The target is a DUF6876 domain-containing protein from Aetokthonos hydrillicola.

Target sequence: MSGAQEKKLKGMKMKLSDKASNLLLELRNFTGSETLFYIPPFKTFNYTEGVRYLAQEAGAYWLIQLIAGFQKDKRLKAKWEILLDFQLWKLTVNEDKTAVLCCEDGNYNVILSHKIEYTNFPLSEIELFCENQVLLLPTEH

Starting antibody Fv, with VH and VL each numbered sequentially: VH: EVKLVESGEGLVKPGGSLKLSCAASGFTKPSLFMSWVRQTPEKRLDWVAYINKSGKRKYYADTVKGRFTISRDNARNTLYLQMSSLKSEDTAMYYCTRVGFWFTGRYFDVWGTGTTVTVSS VL: DIVMTQSQKFMSTSVGDRVSVTCKASQNVGSNVAWYQQKSGQSPKVVIYSASNRASGVPDRFTGSGSGTDFTLTISNVQSEDLAEYFCHQTNSTPTTFGGGTKLEIK

Folding the sequences together gives this model.
Amino acid sequence: MSGAQEKKLKGMKMKLSDKASNLLLELRNFTGSETLFYIPPFKTFNYTEGVRYLAQEAGAYWLIQLIAGFQKDKRLKAKWEILLDFQLWKLTVNEDKTAVLCCEDGNYNVILSHKIEYTNFPLSEIELFCENQVLLLPTEH
Amino acid sequence: EVKLVESGEGLVKPGGSLKLSCAASGFTKPSLFMSWVRQTPEKRLDWVAYINKSGKRKYYADTVKGRFTISRDNARNTLYLQMSSLKSEDTAMYYCTRVGFWFTGRYFDVWGTGTTVTVSS
Amino acid sequence: DIVMTQSQKFMSTSVGDRVSVTCKASQNVGSNVAWYQQKSGQSPKVVIYSASNRASGVPDRFTGSGSGTDFTLTISNVQSEDLAEYFCHQTNSTPTTFGGGTKLEIK
Repeated sequence: MSGAQEKKLKGMKMKLSDKASNLLLELRNFTGSETLFYIPPFKTFNYTEGVRYLAQEAGAYWLIQLIAGFQKDKRLKAKWEILLDFQLWKLTVNEDKTAVLCCEDGNYNVILSHKIEYTNFPLSEIELFCENQVLLLPTEH
Repeated sequence: EVKLVESGEGLVKPGGSLKLSCAASGFTKPSLFMSWVRQTPEKRLDWVAYINKSGKRKYYADTVKGRFTISRDNARNTLYLQMSSLKSEDTAMYYCTRVGFWFTGRYFDVWGTGTTVTVSS
Repeated sequence: DIVMTQSQKFMSTSVGDRVSVTCKASQNVGSNVAWYQQKSGQSPKVVIYSASNRASGVPDRFTGSGSGTDFTLTISNVQSEDLAEYFCHQTNSTPTTFGGGTKLEIK
């Protein structure tokens, strides 16, 4: 491989890395939300301006829908007194583009784990909070 | 300006009890998790306990389990550590901490000024 | 328990130098490592979180790197006020654990 070809490949790699880094930089600017958004058909589940931005930029409305659907899951309902107040949702994306979505109580106790067979989500990992059925970025807390 | 200030320092004999307090100021909402961390005379940092926002979930290091109780009063923005059956190994500077979260992890983003517990016969 | 090892207990350097403090985890901790600075007579203060993110107010001469098991805190253009002890900390698993510390001395 020539030096010019190697330089081009490094440039492409840096561009993809910059997209993910730029997303994180933009997300940190969301420190609160004045507007909450509704996701049909879920009556009592909302998300913040920051989560909306994430969904738009990462093509991740499916993530919001999936978390909203899990609010009725028996595993969450079994501990609802605690989990209504706070849930930690962690998406981990593997190199083969499979992913795992976990719900935790915020102290390393996994409530559920859901395998995702494919995603092009641009970050290898992200954590979101759900408080009183409002999905938000950690910086919006 | 977010601040944490501990109080309740003391010199106690083995088997004794002591209650530490941590006053939080500058917080707009109760923190999701608060923690106690101690630093031994040898400067080793040891995690002691966590408590969640509601105070209903409490977690302890094995070395203090059954002897220490963490609690919080969100109306007063105060964190507590009730220590009993104290041992010489519990001698340390005790810090309260706020657990910060990032999109990919946790850390102690605010540390108090510390309060000293000395257990000596 | 995950053991965090800082093999260098002491490091001596001069103003203007570049130093690297290393930390090794006994198991994969992903990017769930923070670095704390503790100056004499003071409480610890976070300087790096999530392996590579600089905390608010921390000079850009502080950088963190690594993932998995090997982590590095690098201080470029060392200043006299960087005289402190530095601790790594993993929050991947309970109990969360700290490294033994590395004391940076300025000549």

Every structure and binding effect here is a computed prediction, and none has been measured.

The first candidate carries VL Thr94Ala, and the predicted result is a large improvement. Both side chains rest against the target's Tyr108, but with alanine in place, VH Arg106 gains a hydrogen bond to that tyrosine and VL Thr96 packs against it. Contacts with the target's Asn107 and Ile126 drop away. The smaller side chain may let the neighboring residues settle around the ring. This design becomes the template.

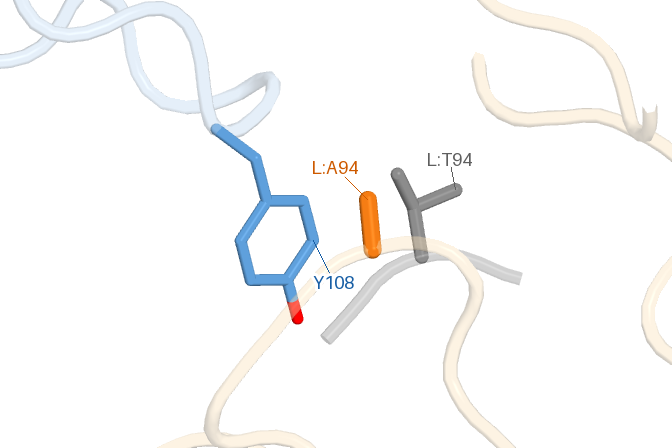
VL Thr94Ala beside the target's Tyr108, with the old side chain gray, the new one orange and target residues blue. These views use one predicted model apiece and draw its polar contacts as dashes; the text goes by what most predictions agree on, which may be fewer bonds.

When it comes to VH Lys53Gln, Phe101Ala and Arg106Lys together, predicted binding gets much worse, and no reliable pose emerges. In the template, Lys53 only grazes the target's His141, while Phe101 lies against its Leu88 and Phe129. Arg106 forms a salt bridge to the target's Glu104 and hydrogen bonds to its Tyr108 and Gly106 backbone. Disturbing both CDR-H3 residues could well be costly, but the blame cannot be divided among the three edits.

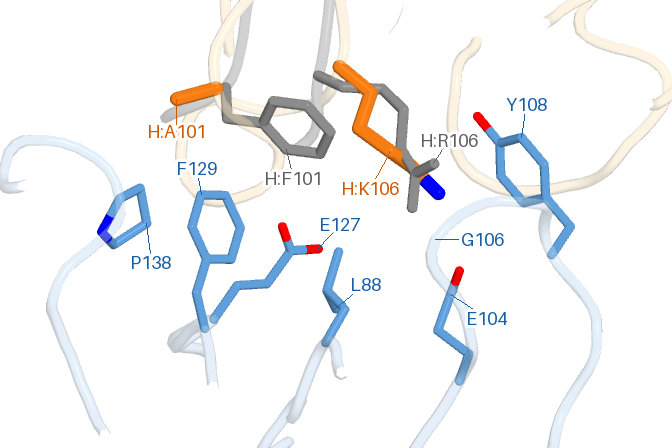
VH Arg106Lys and Phe101Ala laid onto the earlier pose, near the target's Leu88, Glu104, Tyr108 and Phe129.

The VL Thr91Val variant is predicted to perform worse than the template. Threonine's backbone hydrogen bonds to the target's Tyr108, whereas valine only packs there. VH Arg106 also loses its bond to the tyrosine, and VH Arg57 its salt bridge to the target's Asp105, despite new contacts elsewhere. Valine has nearly the same shape, so threonine's hydroxyl may help hold this part of CDR-L3 in position.

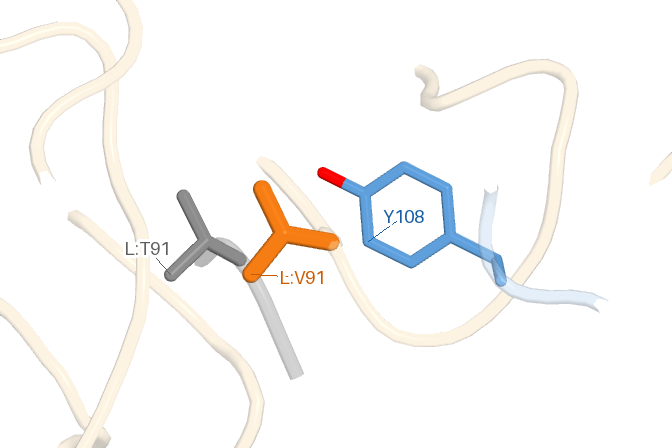
VL Thr91Val next to the target's Tyr108.

With the template as the baseline, VH Arg106Gln sharply lowers predicted affinity. Glutamine still packs on and hydrogen bonds to the target's Tyr108, but the salt bridge to Glu104 and the bond to the Gly106 backbone are gone. Arginine's long, charged side chain has enough hydrogen bond donors to serve several partners, which a shorter, neutral amide apparently cannot match.

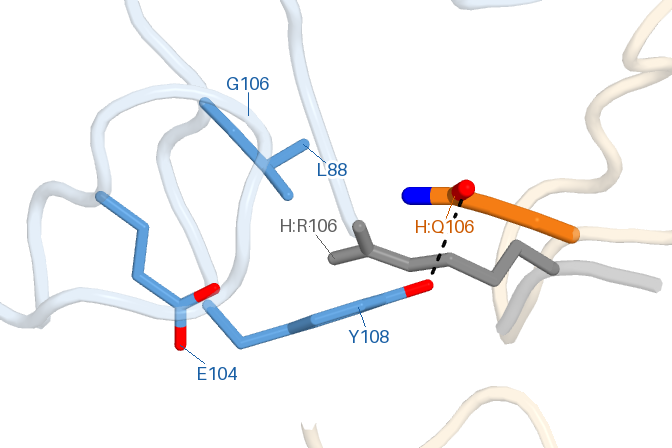
VH Arg106Gln among the target's Leu88, Glu104, Gly106 and Tyr108.

Once VH Lys56Asn is introduced, the modelled binder is neither tighter nor weaker. This CDR-H2 lysine forms a salt bridge with the target's Glu81, and asparagine merely brushes Ile82. That bridge seems to be worth little, perhaps because water competes well for both charges. The template keeps its lysine.

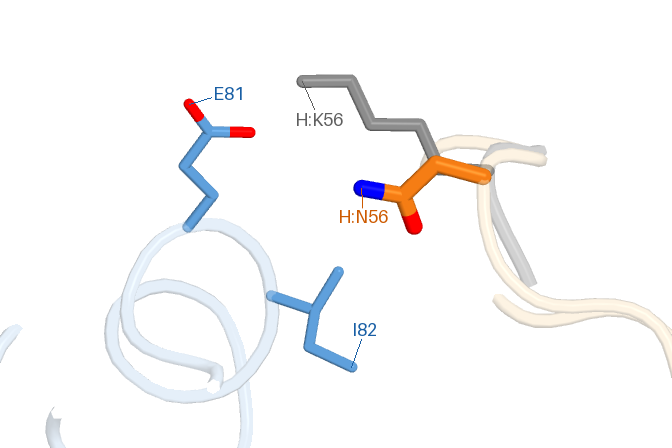
VH Lys56Asn near the target's Glu81 and Ile82.

Swapping in VL Asn32His gives a stronger predicted binder. The CDR-L1 asparagine hardly reaches the target's Lys90 and Glu125, while histidine both packs against Glu125 and hydrogen bonds to it. The backbone of VH Gly105 also gains a bond to the target's Glu127, although VH Phe101 leaves Leu88. The larger, polar ring probably bridges a gap to this acidic strand, and the edit joins the template.

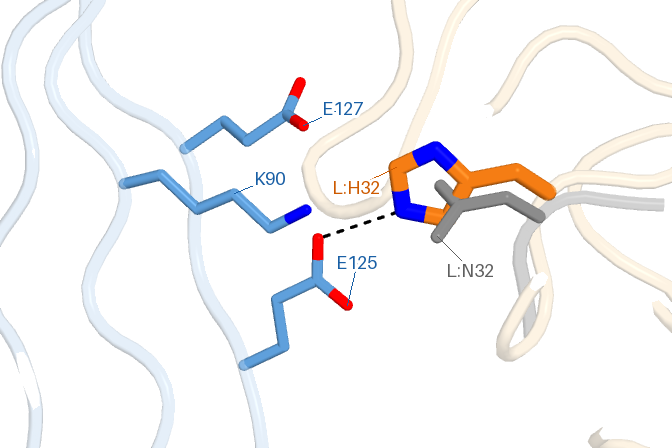
VL Asn32His with the target's Lys90, Glu125 and Glu127.

For VH Phe101Ile, the prediction is a large setback. Isoleucine still touches the target's Phe129, but the pose shifts. VH Leu32 loses the target's Phe86, and VL Thr91 and Ala94 lose their contacts with its Tyr108. A flat aromatic ring may set the binder's angle in a way that a branched side chain cannot, even though both are hydrophobic.

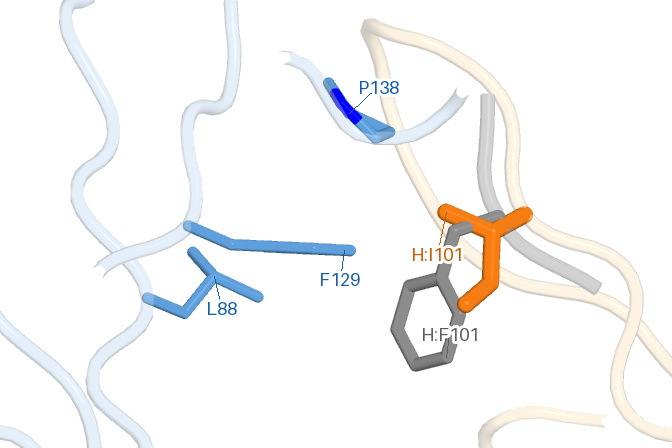
VH Phe101Ile near the target's Leu88, Phe129 and Pro138.

With VL Ser31Thr, predicted binding stays about where it was. Neither residue makes a lasting contact with the target, so the extra methyl group has little to act on. The template is unchanged.

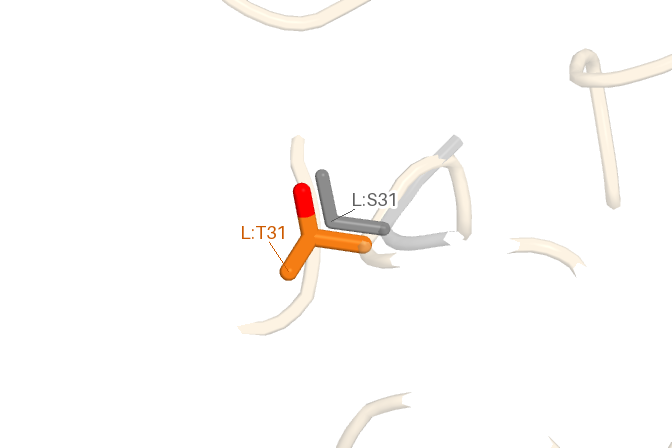
VL Ser31Thr, with no target residue close enough to be drawn.

A candidate combining VH Lys29Leu, Trp102Gln and Gly105Arg is predicted to perform far worse than the template, and it cannot be placed on the target with confidence. Originally, Lys29 hydrogen bonds to the backbone of the target's His141, Trp102 lies against its Arg28, and the Gly105 backbone bonds to its Glu127. The edits remove a charged donor, take away a broad ring and add bulk to CDR-H3, and any of these could contribute.

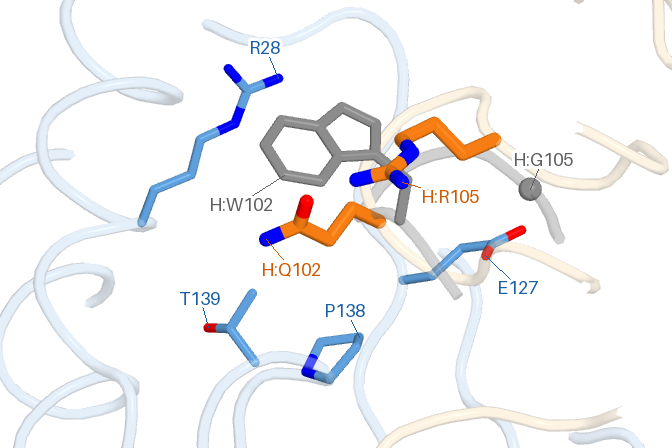
VH Trp102Gln and Gly105Arg with the target's Arg28, Glu127, Pro138 and Thr139.

Relative to the template, VH Gly105Tyr alone greatly lowers predicted affinity, again leaving no dependable pose. Glycine brings its backbone close enough to bond with the target's Glu127. There may be no room for a large side chain, or the loop may need a bend that glycine makes easily. Either explanation would also fit the previous candidate's arginine.

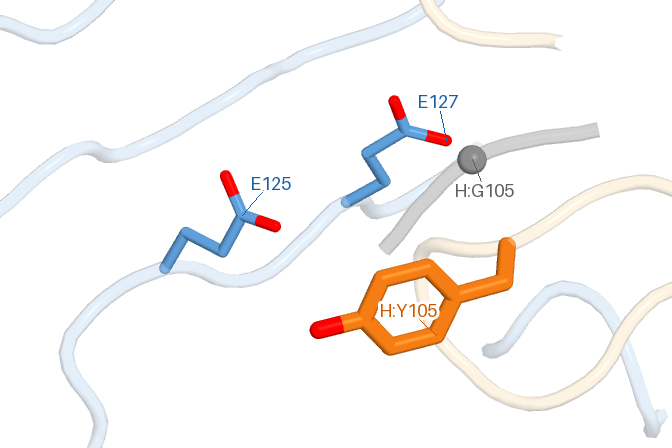
VH Gly105Tyr beside the target's Glu125 and Glu127.

After VH Lys58Thr, the binder is expected to hold about as tightly as before. Lysine has no stable partner on the target, and threonine just skims its Asn107, which VH Tyr50 now also contacts. These additions at the edge seem to count for little, and the edit is not kept.

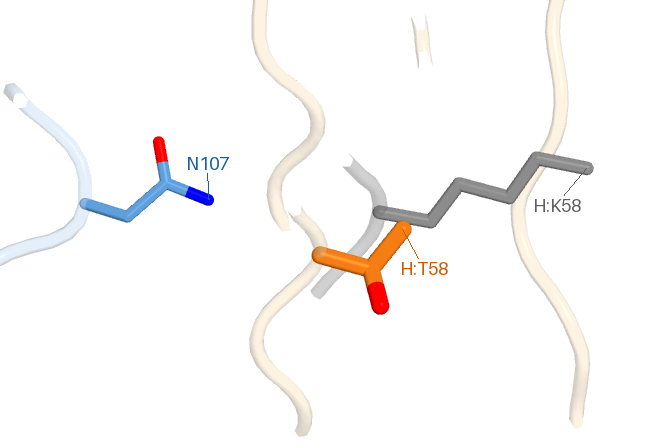
VH Lys58Thr near the target's Asn107.

Swapping in VH Ser31Pro, VL Gly30Arg and VL Ser31Thr leaves an equally good binder in the prediction. None of the original residues steadily touches the target, nor does the proline, and the threonine only grazes the target's Glu125. The arginine forms a salt bridge with Glu125 but also approaches the target's positive Lys90, so attraction and repulsion may cancel. The template stays.

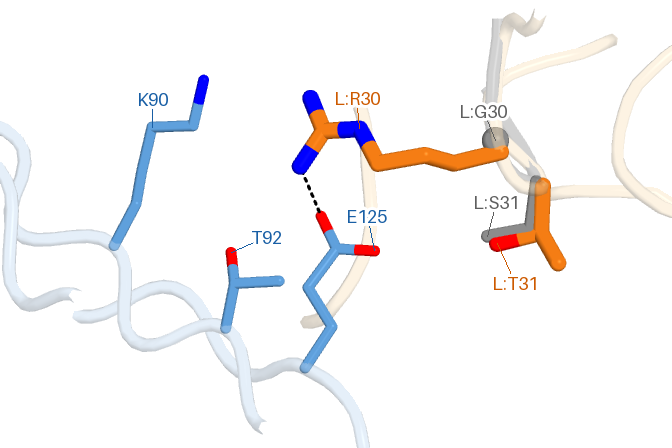
VL Gly30Arg and Ser31Thr with the target's Lys90, Thr92 and Glu125.

Taken together, VH Lys29His, VH Thr104Arg and VL Thr96Ile amount to a large predicted setback. Histidine gives up lysine's bond to the backbone of the target's His141. Arginine packs against the target's Glu125 as threonine did, without forming a salt bridge, and isoleucine keeps the contact with its Tyr108. These modest contact changes do not explain so large a drop, and no single edit can be blamed.

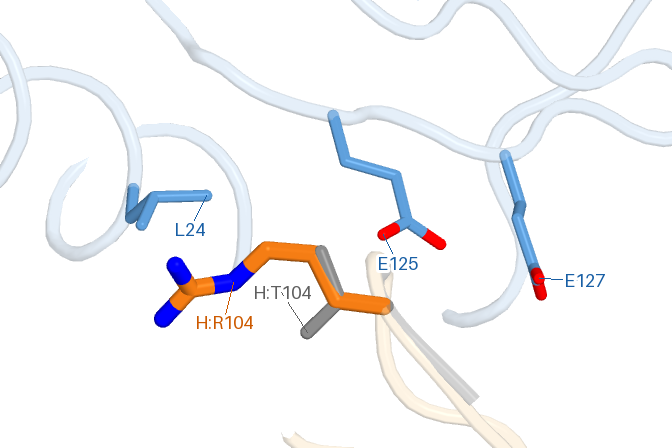
VH Thr104Arg among the target's Leu24, Glu125 and Glu127.

Now, with VH Arg57Leu, VH Phe103Leu and VL Ser31Thr, predicted binding gets better. Arg57 packs only on the target's Ile82, whereas leucine also lies against Asp105 and Asn107 and bonds to the latter through its backbone. At VH 103, leucine gives up the target's Leu24, Arg28, Leu137 and Pro138, keeps Leu27 and Thr139, and adds Ile126. The backbone-to-backbone bond with the target's Glu127 survives.

The threonine barely reaches the target's Glu125 and was neutral alone, so the gain probably comes from one or both leucines. All three edits enter the template.

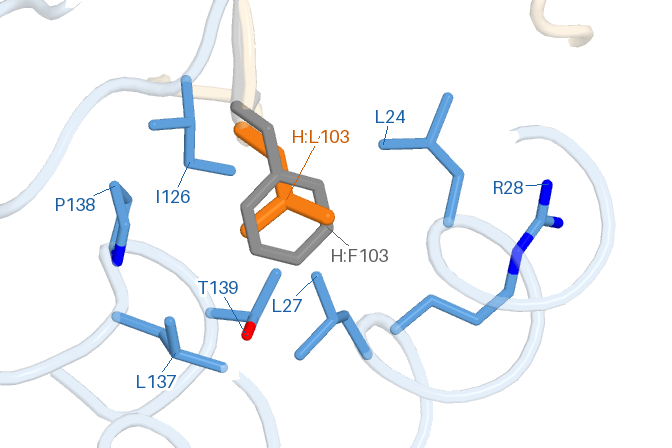
VH Phe103Leu among the target's Leu24, Leu27, Arg28, Ile126 and Thr139.

The variant with VH Leu57Tyr, VH Leu103Phe and VL Ser93Gln is predicted to perform worse than this new template. Tyrosine holds on to the target's Ile82 but loses Asp105 and Asn107, including the hydrogen bond. Phenylalanine recovers its broader set of contacts and gives up the target's Ile126, while VL 93 grazes its Tyr108 either way. The restored packing does not bring a net gain, though the edits' separate effects remain unresolved.

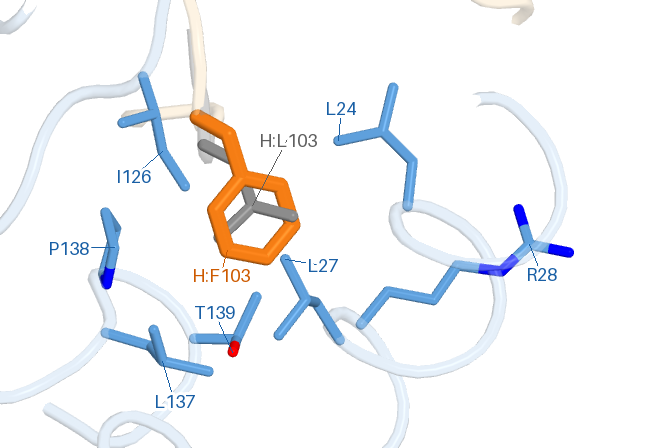
VH Leu103Phe among the target's Leu24, Leu27, Arg28, Ile126, Leu137 and Pro138.

Measured against the template in the model, VH Leu57His lowers predicted affinity. Like arginine and tyrosine, histidine packs on the target's Ile82 without matching leucine's contacts with Asp105 and Asn107. This single edit shows that the position matters in its own right. Leucine's compact, nonpolar side chain plausibly lets the backbone approach Asn107, and it stays.

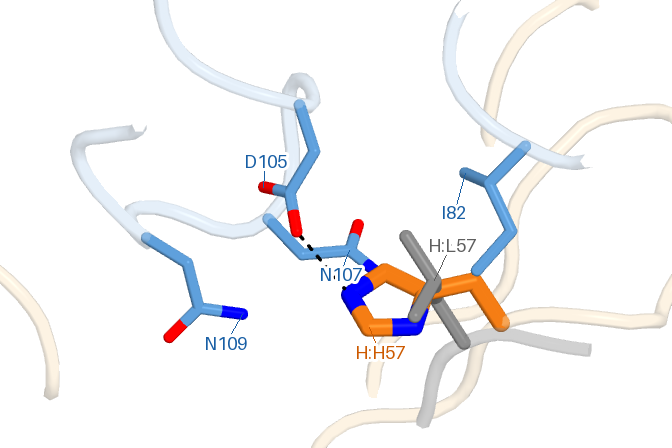
VH Leu57His with the target's Ile82, Asp105, Asn107 and Asn109.

The best design overall carries VH Arg57Leu and Phe103Leu with VL Ser31Thr, Asn32His and Thr94Ala. It is predicted to bind far better than the start, with a confidently modelled interface.

Final sequence: VH: EVKLVESGEGLVKPGGSLKLSCAASGFTKPSLFMSWVRQTPEKRLDWVAYINKSGKLKYYADTVKGRFTISRDNARNTLYLQMSSLKSEDTAMYYCTRVGFWLTGRYFDVWGTGTTVTVSS VL: DIVMTQSQKFMSTSVGDRVSVTCKASQNVGTHVAWYQQKSGQSPKVVIYSASNRASGVPDRFTGSGSGTDFTLTISNVQSEDLAEYFCHQTNSAPTTFGGGTKLEIK

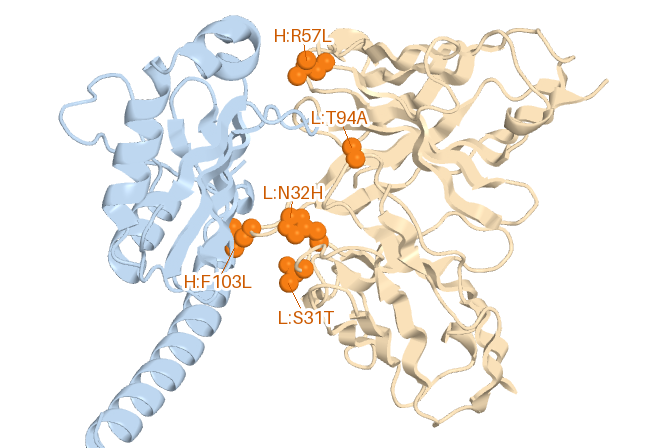
The whole final complex, with the target pale blue, the binder pale orange and side chains that differ from the start as orange spheres.

The predictions favor a binder that closely surrounds the target's loop from Glu104 to Tyr108. That means arginine at VH 106 to tie together charge and hydrogen bonds, leucine at VH 57 beside the target's Asn107, and threonine at VL 91 with a small alanine at VL 94 beside its Tyr108.

Along the target's strand from Glu125 to Phe129, they favor histidine at VL 32, glycine at VH 105 and an aromatic ring at VH 101. VH 103 supplies a hydrophobic side chain and a backbone bond, and leucine is large enough for the job.

The edits to avoid are those that add bulk at VH 105, remove the charge at VH 106, trade the ring at VH 101 for a branched chain, put a ring at VH 57 or strip the hydroxyl from VL 91. Peripheral salt bridges, such as the one to the target's Glu81, appear to add little to predicted binding.